# Fitting a helical minibinder to an SCP2 domain

A methionine projecting from a short helix was the landmark of this site, with other methionines close by and a polar loop to one side. The target was an SCP2 sterol-binding domain-containing protein from Actinomycetota, and the binder was a 77-residue miniprotein. Nothing was measured at the bench: every structure and every outcome was a computed prediction.

Target sequence: MAESVQEFFKELPGRADQSKTAGMNNSYLFDIEGAGQWLVAVEDGTVNVSEGGGDADTTITTSEETMMAVVRGEQNPTTAYMTGKLKIKGDMGAAMKLQKLF

Starting binder: NELTPAEARRAVVALARLHARAVRRKIDRGDPGVADLFRRVYRSFLRRILPRISDPRRRKRAANLFGAKLHDFVPAQ

Structure prediction before any mutation:
């Protein structure tokens, strides 16, 4: 299990479940307050991650604490969105597919 | 009246099902106000379920289940 946001994004391309991400063509900018930005592109089962900002279909803004809770399975991301702990700008349909990456 | 874990699970799932179609429709249509819909849906959970669970850890699990079941009823694209 990842011990930090940095470790999670580093390991994401290799650990994402290809069967769950098949058919996805989405890009996400993760803006993790206090930690940095990561660009995640999911292309038909392949997940590519770049450190730093960039253009994406969907921007996810959240705190490092909330992100780690989601990664650990302690916080459901839809619930985090509904409670204001996670903000979404852009394609909401793409955002709802985000649970496939965790 | 305090819900048992089994009763809470059933109530959470039922409430999620009640809202899931409306959530899906708004996302599919790209309708403005999807964020407001999600806020109203969560407020419904706060009013109908949460007062019947006193333990904070059970409340957190119920809220997580609610979000998860909304997702289960709103298909990925």
């Amino acid at each position: 299990m990842a011990e930090s946001v940095q470790e999670f994004f580093k390991e994401l391309p290799g650990r994402a479940d290809q069967s769950k991400t098949a058919g996805m063509n989405n890009s996400y900018l993760f803006d993790i307050e206090g930690a940095g930005q990561w660009l995640v592109a999911v292309e038909d089962g392949t997940v590519n991650v770049s450190e730093g900002g960039g253009d994406a279909d969907t921007t996810i803004t959240t705190s490092e604490e909330t992100m780690m809770a989601v990664v650990r399975g302690e916080q459901n991301p839809t619930t985090a969105y509904m409670t204001g702990k996670l903000k979404i700008k852009g394609d909401m349909g793409a955002a709802m597919k985000l649970q496939k990456l965790f | 009246n305090e819900l048992t874990p089994a009763e809470a699970r059933r109530a959470v799932v039922a409430l999620a099902r009640l809202h899931a179609r409306a959530v899906r429709r708004k996302i599919d249509r790209g309708d403005p106000g999807v964020a407001d819909l999600f806020r109203r849906v969560y407020r419904s959970f706060l009013r109908r379920i949460l007062p019947r669970i006193s333990d904070p850890r059970r409340r957190k699990r119920a809220a997580n289940l609610f979000g998860a079941k909304l997702h289960d009823f709103v298909p990925a694209q």

In the starting model, the binder's Phe38, Tyr42, Phe66 and Leu70 surrounded that methionine, the target's Met82. Binder Ile27 lay against target Met92 and Met96, while the binder's third helix made hydrogen bonds to the target's Thr79, its Met96 backbone and its loop from Glu74 to Asn76. Each trial modified the parent sequence, meaning the best design up to that point.

## Trial 1: Ala76Ser and Gln77Gly

Both changes fell at the binder's C-terminus, where neither residue had a lasting contact with the target. The variant's predicted engagement remained about steady, and the parent sequence was kept. Serine and glycine also stayed clear of the target, which probably explains the indifference.

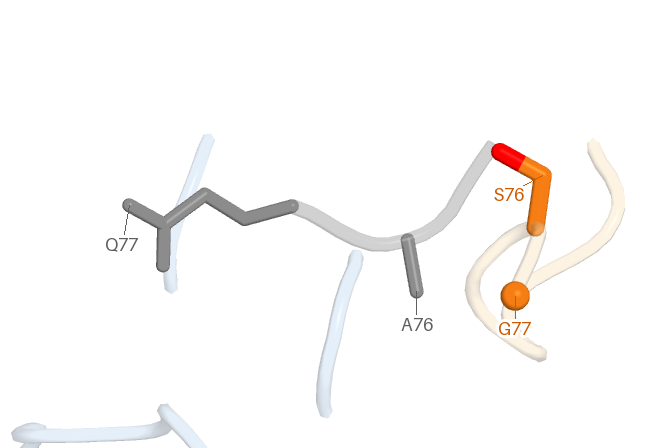
Ala76Ser and Gln77Gly, with the old binder overlaid on the new pose, old side chains gray and new ones orange; target residues, blue in other close-ups, are too distant to appear. Each close-up shows one of several predicted models, with close polar atoms joined by dashes; the discussion ignores those that don't recur across predictions.

## Trial 2: Phe38Arg and Ala63Leu

Binder Phe38, on helix 2, rested against target Tyr81, Met82 and Met96, and the backbone of binder Ala63, on helix 3, hydrogen-bonded to target Thr79. The variant was a far weaker predicted hit than the parent sequence. It could not be placed reliably on the target. A charge in that hydrophobic patch was the likelier culprit, although the two changes were not separated.

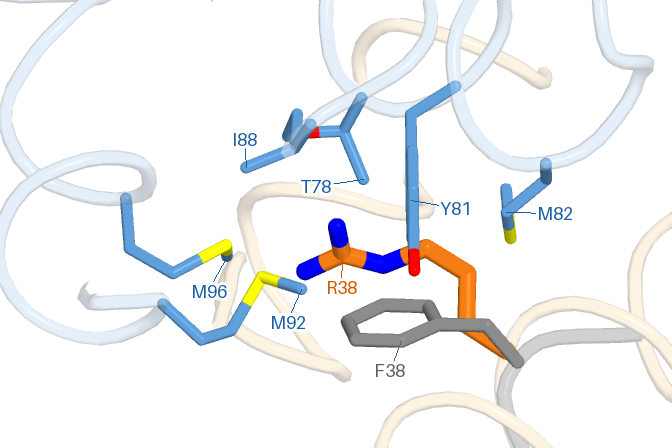
Phe38Arg, overlaid on the earlier pose, among target Tyr81, Met82, Met92 and Met96.

## Trial 3: Phe66Tyr and Ala68Gly

On the binder's third helix, Phe66 contacted target Met82 and Ala68 grazed target Asn76. Once these changes were introduced, the modelled interaction weakened sharply. No dependable complex remained to inspect. The tyrosine hydroxyl may have been costly to bury, or the flexible glycine may have loosened the helix.

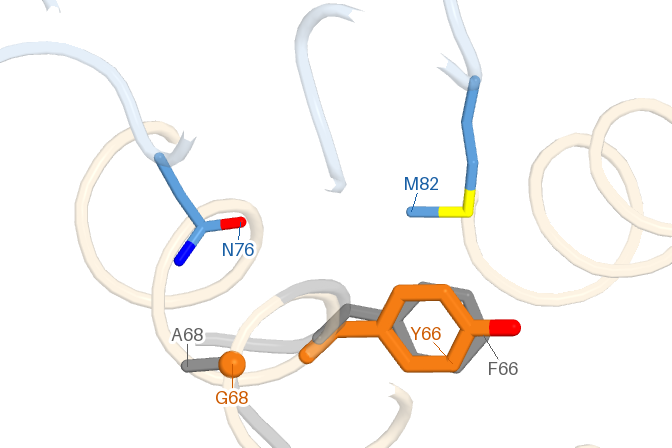
Phe66Tyr and Ala68Gly with target Asn76 and Met82.

## Trial 4: Ala63Leu and Leu70Tyr

Binder Ala63 sat at the backbone hydrogen bond to target Thr79, and binder Leu70, two turns along, leaned on target Met82. Against the parent sequence, the pair was predicted to give a much poorer binder. Its placement was uncertain. Both changes added bulk to one face of helix 3, plausibly holding it off the target.

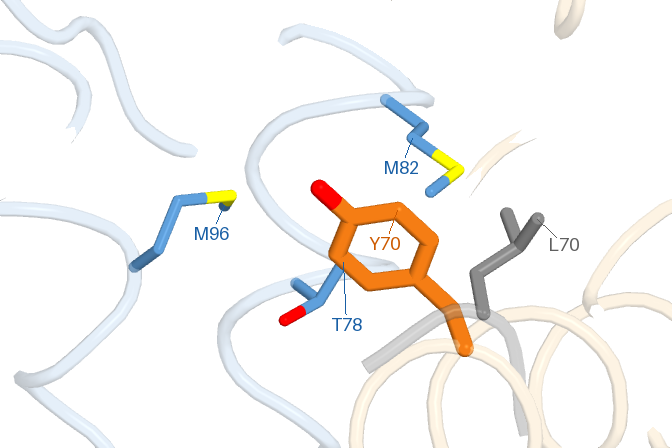
Leu70Tyr beside target Thr78, Met82 and Met96.

## Trial 5: Thr4Ser and Leu46Glu

Thr4 lay in the binder's N-terminal loop and Leu46 in its second helix, neither in consistent contact with the target. The variant's predicted engagement intensified greatly, and it became the parent sequence.

Neither new residue made a stable contact either, so the contacts did not explain the gain. Glutamate might have paired with basic side chains in this arginine-rich binder and settled its helices, but that is conjecture, and neither change was tested alone.

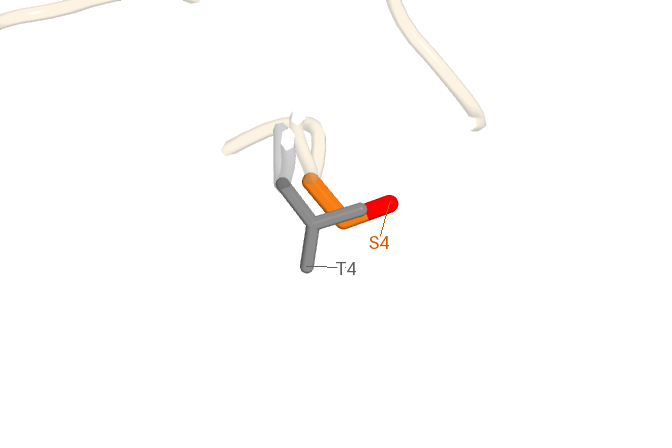
Thr4Ser, with no target residue near enough to be drawn.

## Trial 6: Lys60Arg and Asn64Arg

Binder Lys60 brushed target Glu74 and Gln75. Binder Asn64 hydrogen-bonded to the target backbone at Glu74 and Asn76 and lay against Gln75 and Asn76. This binder came out as a far weaker predicted hit than the parent sequence, with no well-defined binding mode. Two long, bulky cations may have fitted poorly where helix 3 ran close to the target's loop.

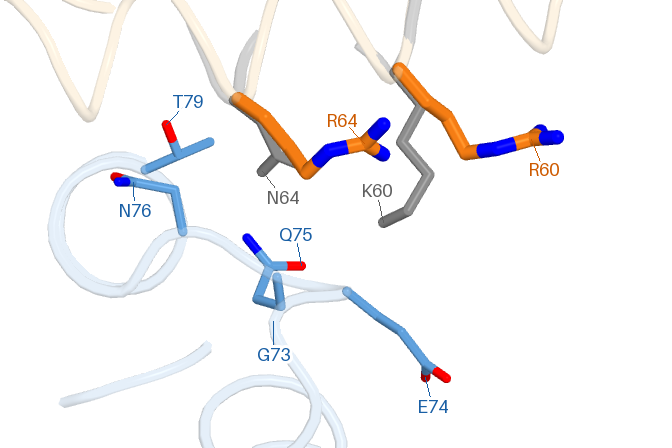
Lys60Arg and Asn64Arg, overlaid on the earlier pose, facing target Glu74, Gln75 and Asn76.

## Trial 7: Lys60His and Pro75Met

These changes lay toward opposite ends of the binder's third helix, where Lys60 only skimmed target Glu74 and Gln75, and Pro75 had no regular target partner. With both introduced, the predicted interaction strengthened, and both were carried forward.

Binder His60 now hydrogen-bonded to the backbone of target Glu74, and binder Met75 packed against target Met96. Either contact could have helped, since each matched the local chemistry, and removing a proline may also have steadied the end of the helix.

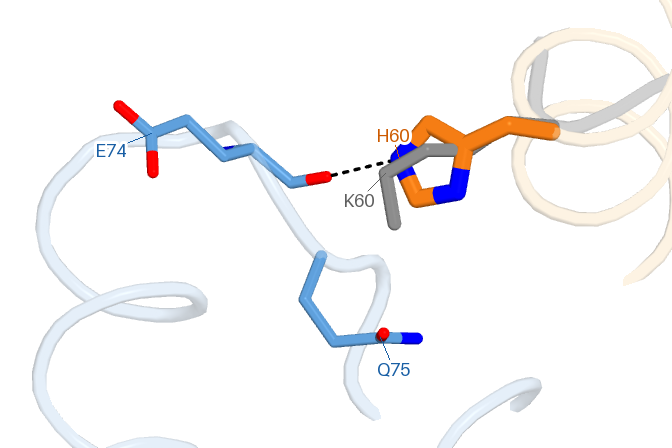
Lys60His next to target Glu74 and Gln75.

## Trial 8: Ala63Leu and Met75Glu

In the parent sequence, Ala63 made its backbone bond to target Thr79 and Met75 covered target Met96. The changes were predicted to leave a poorer binder and were dropped.

Binder Leu63 kept the bond and also pressed on target Thr79, and binder Asn64 gained a hydrogen bond to target Gln75, but binder Glu75 scarcely reached target Met96. Crowding by leucine, lost methionine packing or both may have outweighed the added contacts.

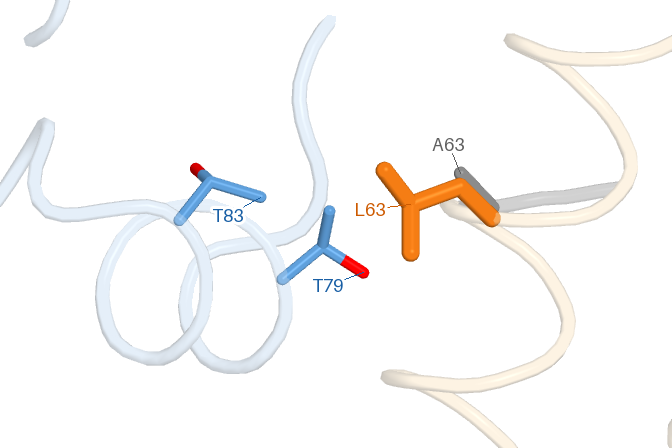
Ala63Leu with target Thr79 and Thr83.

## Trial 9: Val34Phe and Tyr42Lys

On the binder's second helix, Val34 touched target Met92, and Tyr42 lay across target Met82 and Thr83. Predicted engagement faded badly, and the variant found no reliable seat. Lysine probably made a poor substitute for an aromatic ring against methionine, while phenylalanine may have overfilled the valine's space.

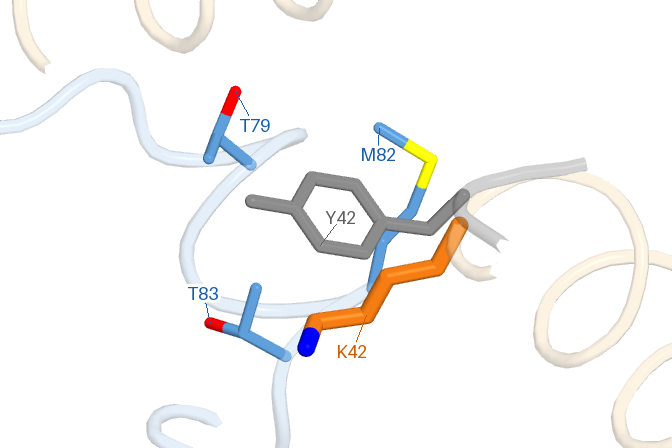
Tyr42Lys, overlaid on the earlier pose, near target Thr79, Met82 and Thr83.

## Trial 10: Phe66Lys and Val74Ile

Binder Phe66 flanked target Met82, and binder Val74, late in helix 3, met target Met96. The result was a much weaker predicted hit than the parent sequence. Its contacts were too uncertain to read. Isoleucine adds only one carbon, so suspicion fell mainly on lysine, which brought a charge into the hydrophobic cluster.

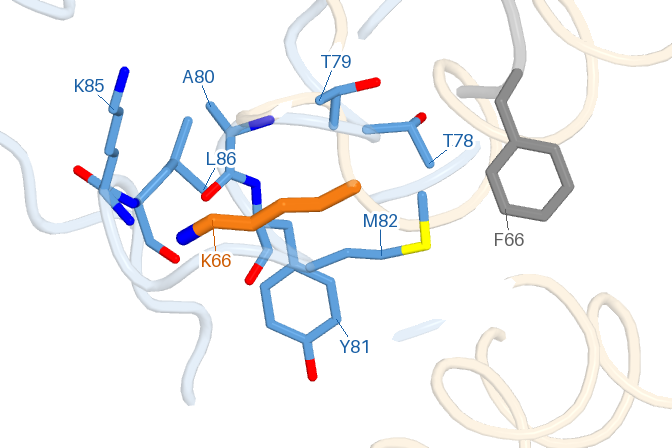
Phe66Lys, overlaid on the earlier pose, with target Thr78, Thr79, Tyr81 and Met82.

## Trial 11: Phe38Arg and Ala68Arg

Binder Phe38 now nestled among target Tyr81, Met82 and Met92, while binder Ala68 lightly touched target Asn76. Once the arginines were in, the computed interaction weakened drastically, leaving no trustworthy pose. Phe38Arg had now fared badly with two different partners, which suggested, without isolating it, that this patch needed a nonpolar side chain.

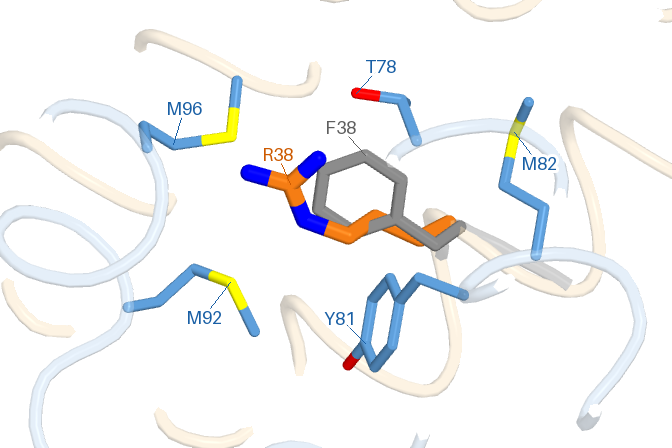
Phe38Arg, overlaid on the earlier pose, alongside target Tyr81, Met82, Met92 and Met96.

## Trial 12: Arg39Val and Val74Ala

Binder Arg39, on helix 2, made a glancing contact with target Met82, and binder Val74 sat against target Met96. Relative to the parent sequence, the prediction was a poorer binder.

Neither new residue held a contact with the target, although binder Phe38 picked up target Met96. Alanine was probably too short to cover that methionine, and losing the arginine may have contributed.

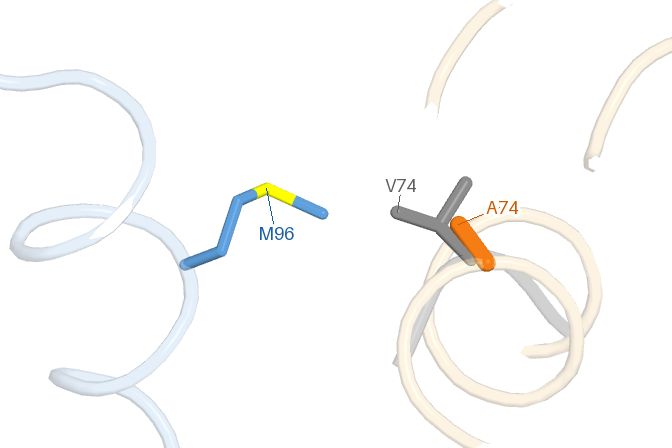
Val74Ala and target Met96.

## Trial 13: Ala68Pro and Val74Asp

Both changes were in the binder's third helix, with Ala68 at the fringe of target Asn76 and Val74 on target Met96. The variant's expected engagement fell steeply, and no convincing complex emerged. Proline in mid-helix breaks backbone hydrogen bonding, and aspartate is a poor partner for methionine, so either could have been responsible.

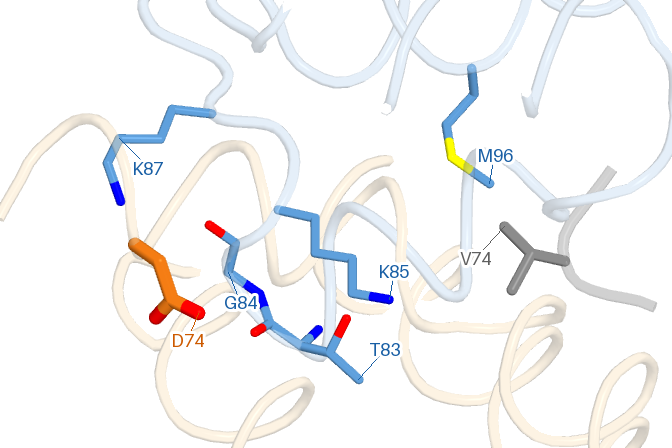
Val74Asp, overlaid on the earlier pose, with target Thr83, Gly84, Lys85, Lys87 and Met96.

## Trial 14: Ile27His and Ala35Tyr

Binder Ile27, on helix 1, bridged target Met92 and Met96, and binder Ala35, on helix 2, just reached target Tyr81. This variant was a far weaker hit than the parent sequence in the prediction.

Binder His27 lay on target Met92 and Gly93 but missed Met96, and binder His71 also lost its packing there. Binder Tyr35 contacted target Tyr81 and Met92 and hydrogen-bonded to the backbone of target Gly90. These additions apparently could not repay the thinner cover on target Met96, whether the polar histidine or the bulky tyrosine caused it.

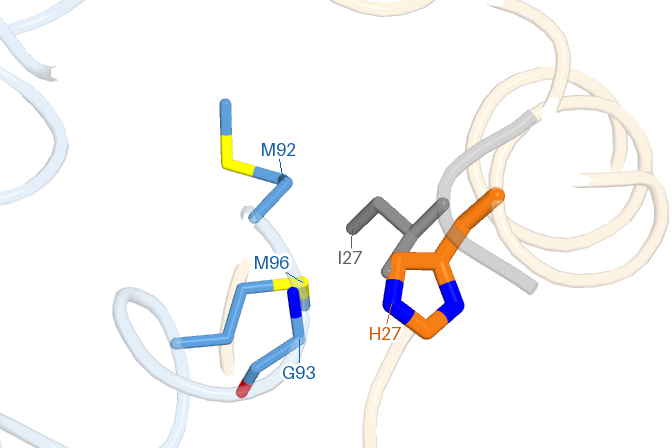
Ile27His by target Met92, Gly93 and Met96.

## Trial 15: Asn64Tyr and Met75Glu

Binder Asn64 lay along the target's loop, bonded to the backbone of Glu74 and Asn76, and binder Met75 rested on target Met96. With these changes, the predicted interaction persisted essentially unaltered, so the parent sequence stayed.

Binder Tyr64 traded the hydrogen bonds for packing along target Gly73 to Asn76, while binder Glu75 only brushed target Met96 and Lys97. The ring may have compensated for the lost contacts, or both changes may have been nearly neutral.

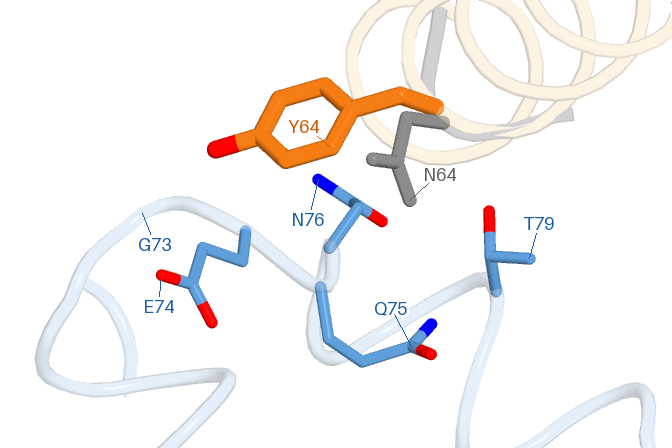
Asn64Tyr with target Gly73, Glu74, Gln75, Asn76 and Thr79.

## Trial 16: Val74Trp and Met75Val

The binder's neighbouring Val74 and Met75 both bore on target Met96. Against the parent sequence, the changes were predicted to make a much poorer binder.

Binder Val75 kept that contact, and binder Trp74 spanned target Met82, Met92 and Met96. Binder Arg39 gained packing against target Tyr81 and hydrogen bonds to the target backbone at Tyr81 and Met82. However, binder Ile27 lost target Met92 and Met96, and binder Val34 lost target Met92. The large indole seemed to have wedged in and displaced that side of the binder, though it was not tested alone.

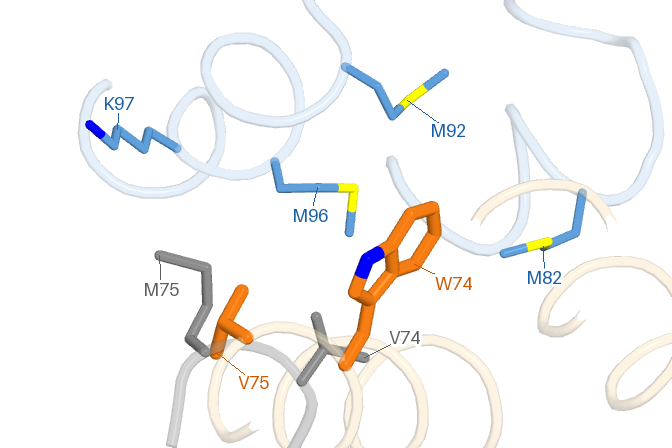
Val74Trp and Met75Val with target Met82, Met92, Met96 and Lys97.

## The best design and what the target wanted

The best design came from trial 7. It carried Thr4Ser, Leu46Glu, Lys60His and Pro75Met, had a confidently modelled interface, and was predicted to be far better than the start.

Final binder: NELSPAEARRAVVALARLHARAVRRKIDRGDPGVADLFRRVYRSFERRILPRISDPRRRHRAANLFGAKLHDFVMAQ

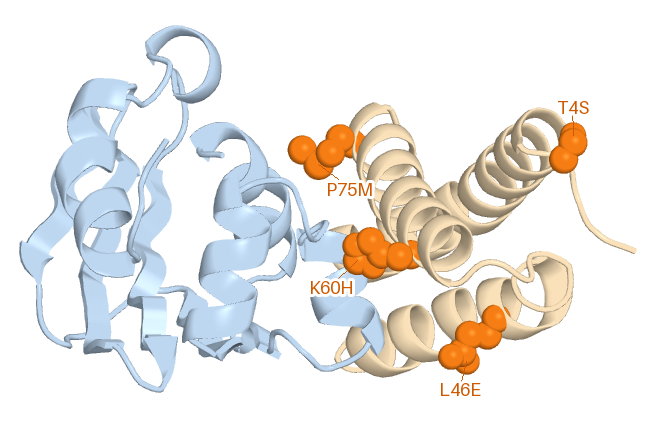
The final complex, with the target pale blue, the binder pale orange and side chains that differ from the start as orange spheres.

The predictions favored a close, uncharged cover over the target's methionines. The binder's aromatic Phe38, Tyr42 and Phe66, together with Leu70, enclosed target Met82, while its medium-sized aliphatic Ile27, Val34 and Val74 covered target Met92 and Met96, helped by binder His71 and Met75. Position 75 looked more forgiving than position 74, where every variant lacking valine fared worse.

On the polar side, they favored the binder's small Ala63 and Gly67, whose backbones bonded to target Thr79, and its His60 and Asn64 as hydrogen-bond partners for the target loop, with tyrosine tolerated at 64. Binder Ser4 and Glu46 were worth keeping as a pair despite lying outside the interface.

Because every trial paired two changes, these preferences remain inferences. The predictions argued against charges in the hydrophobic cluster, new proline or glycine in the middle of helix 3, and large side chains that gained contacts at the expense of existing methionine packing.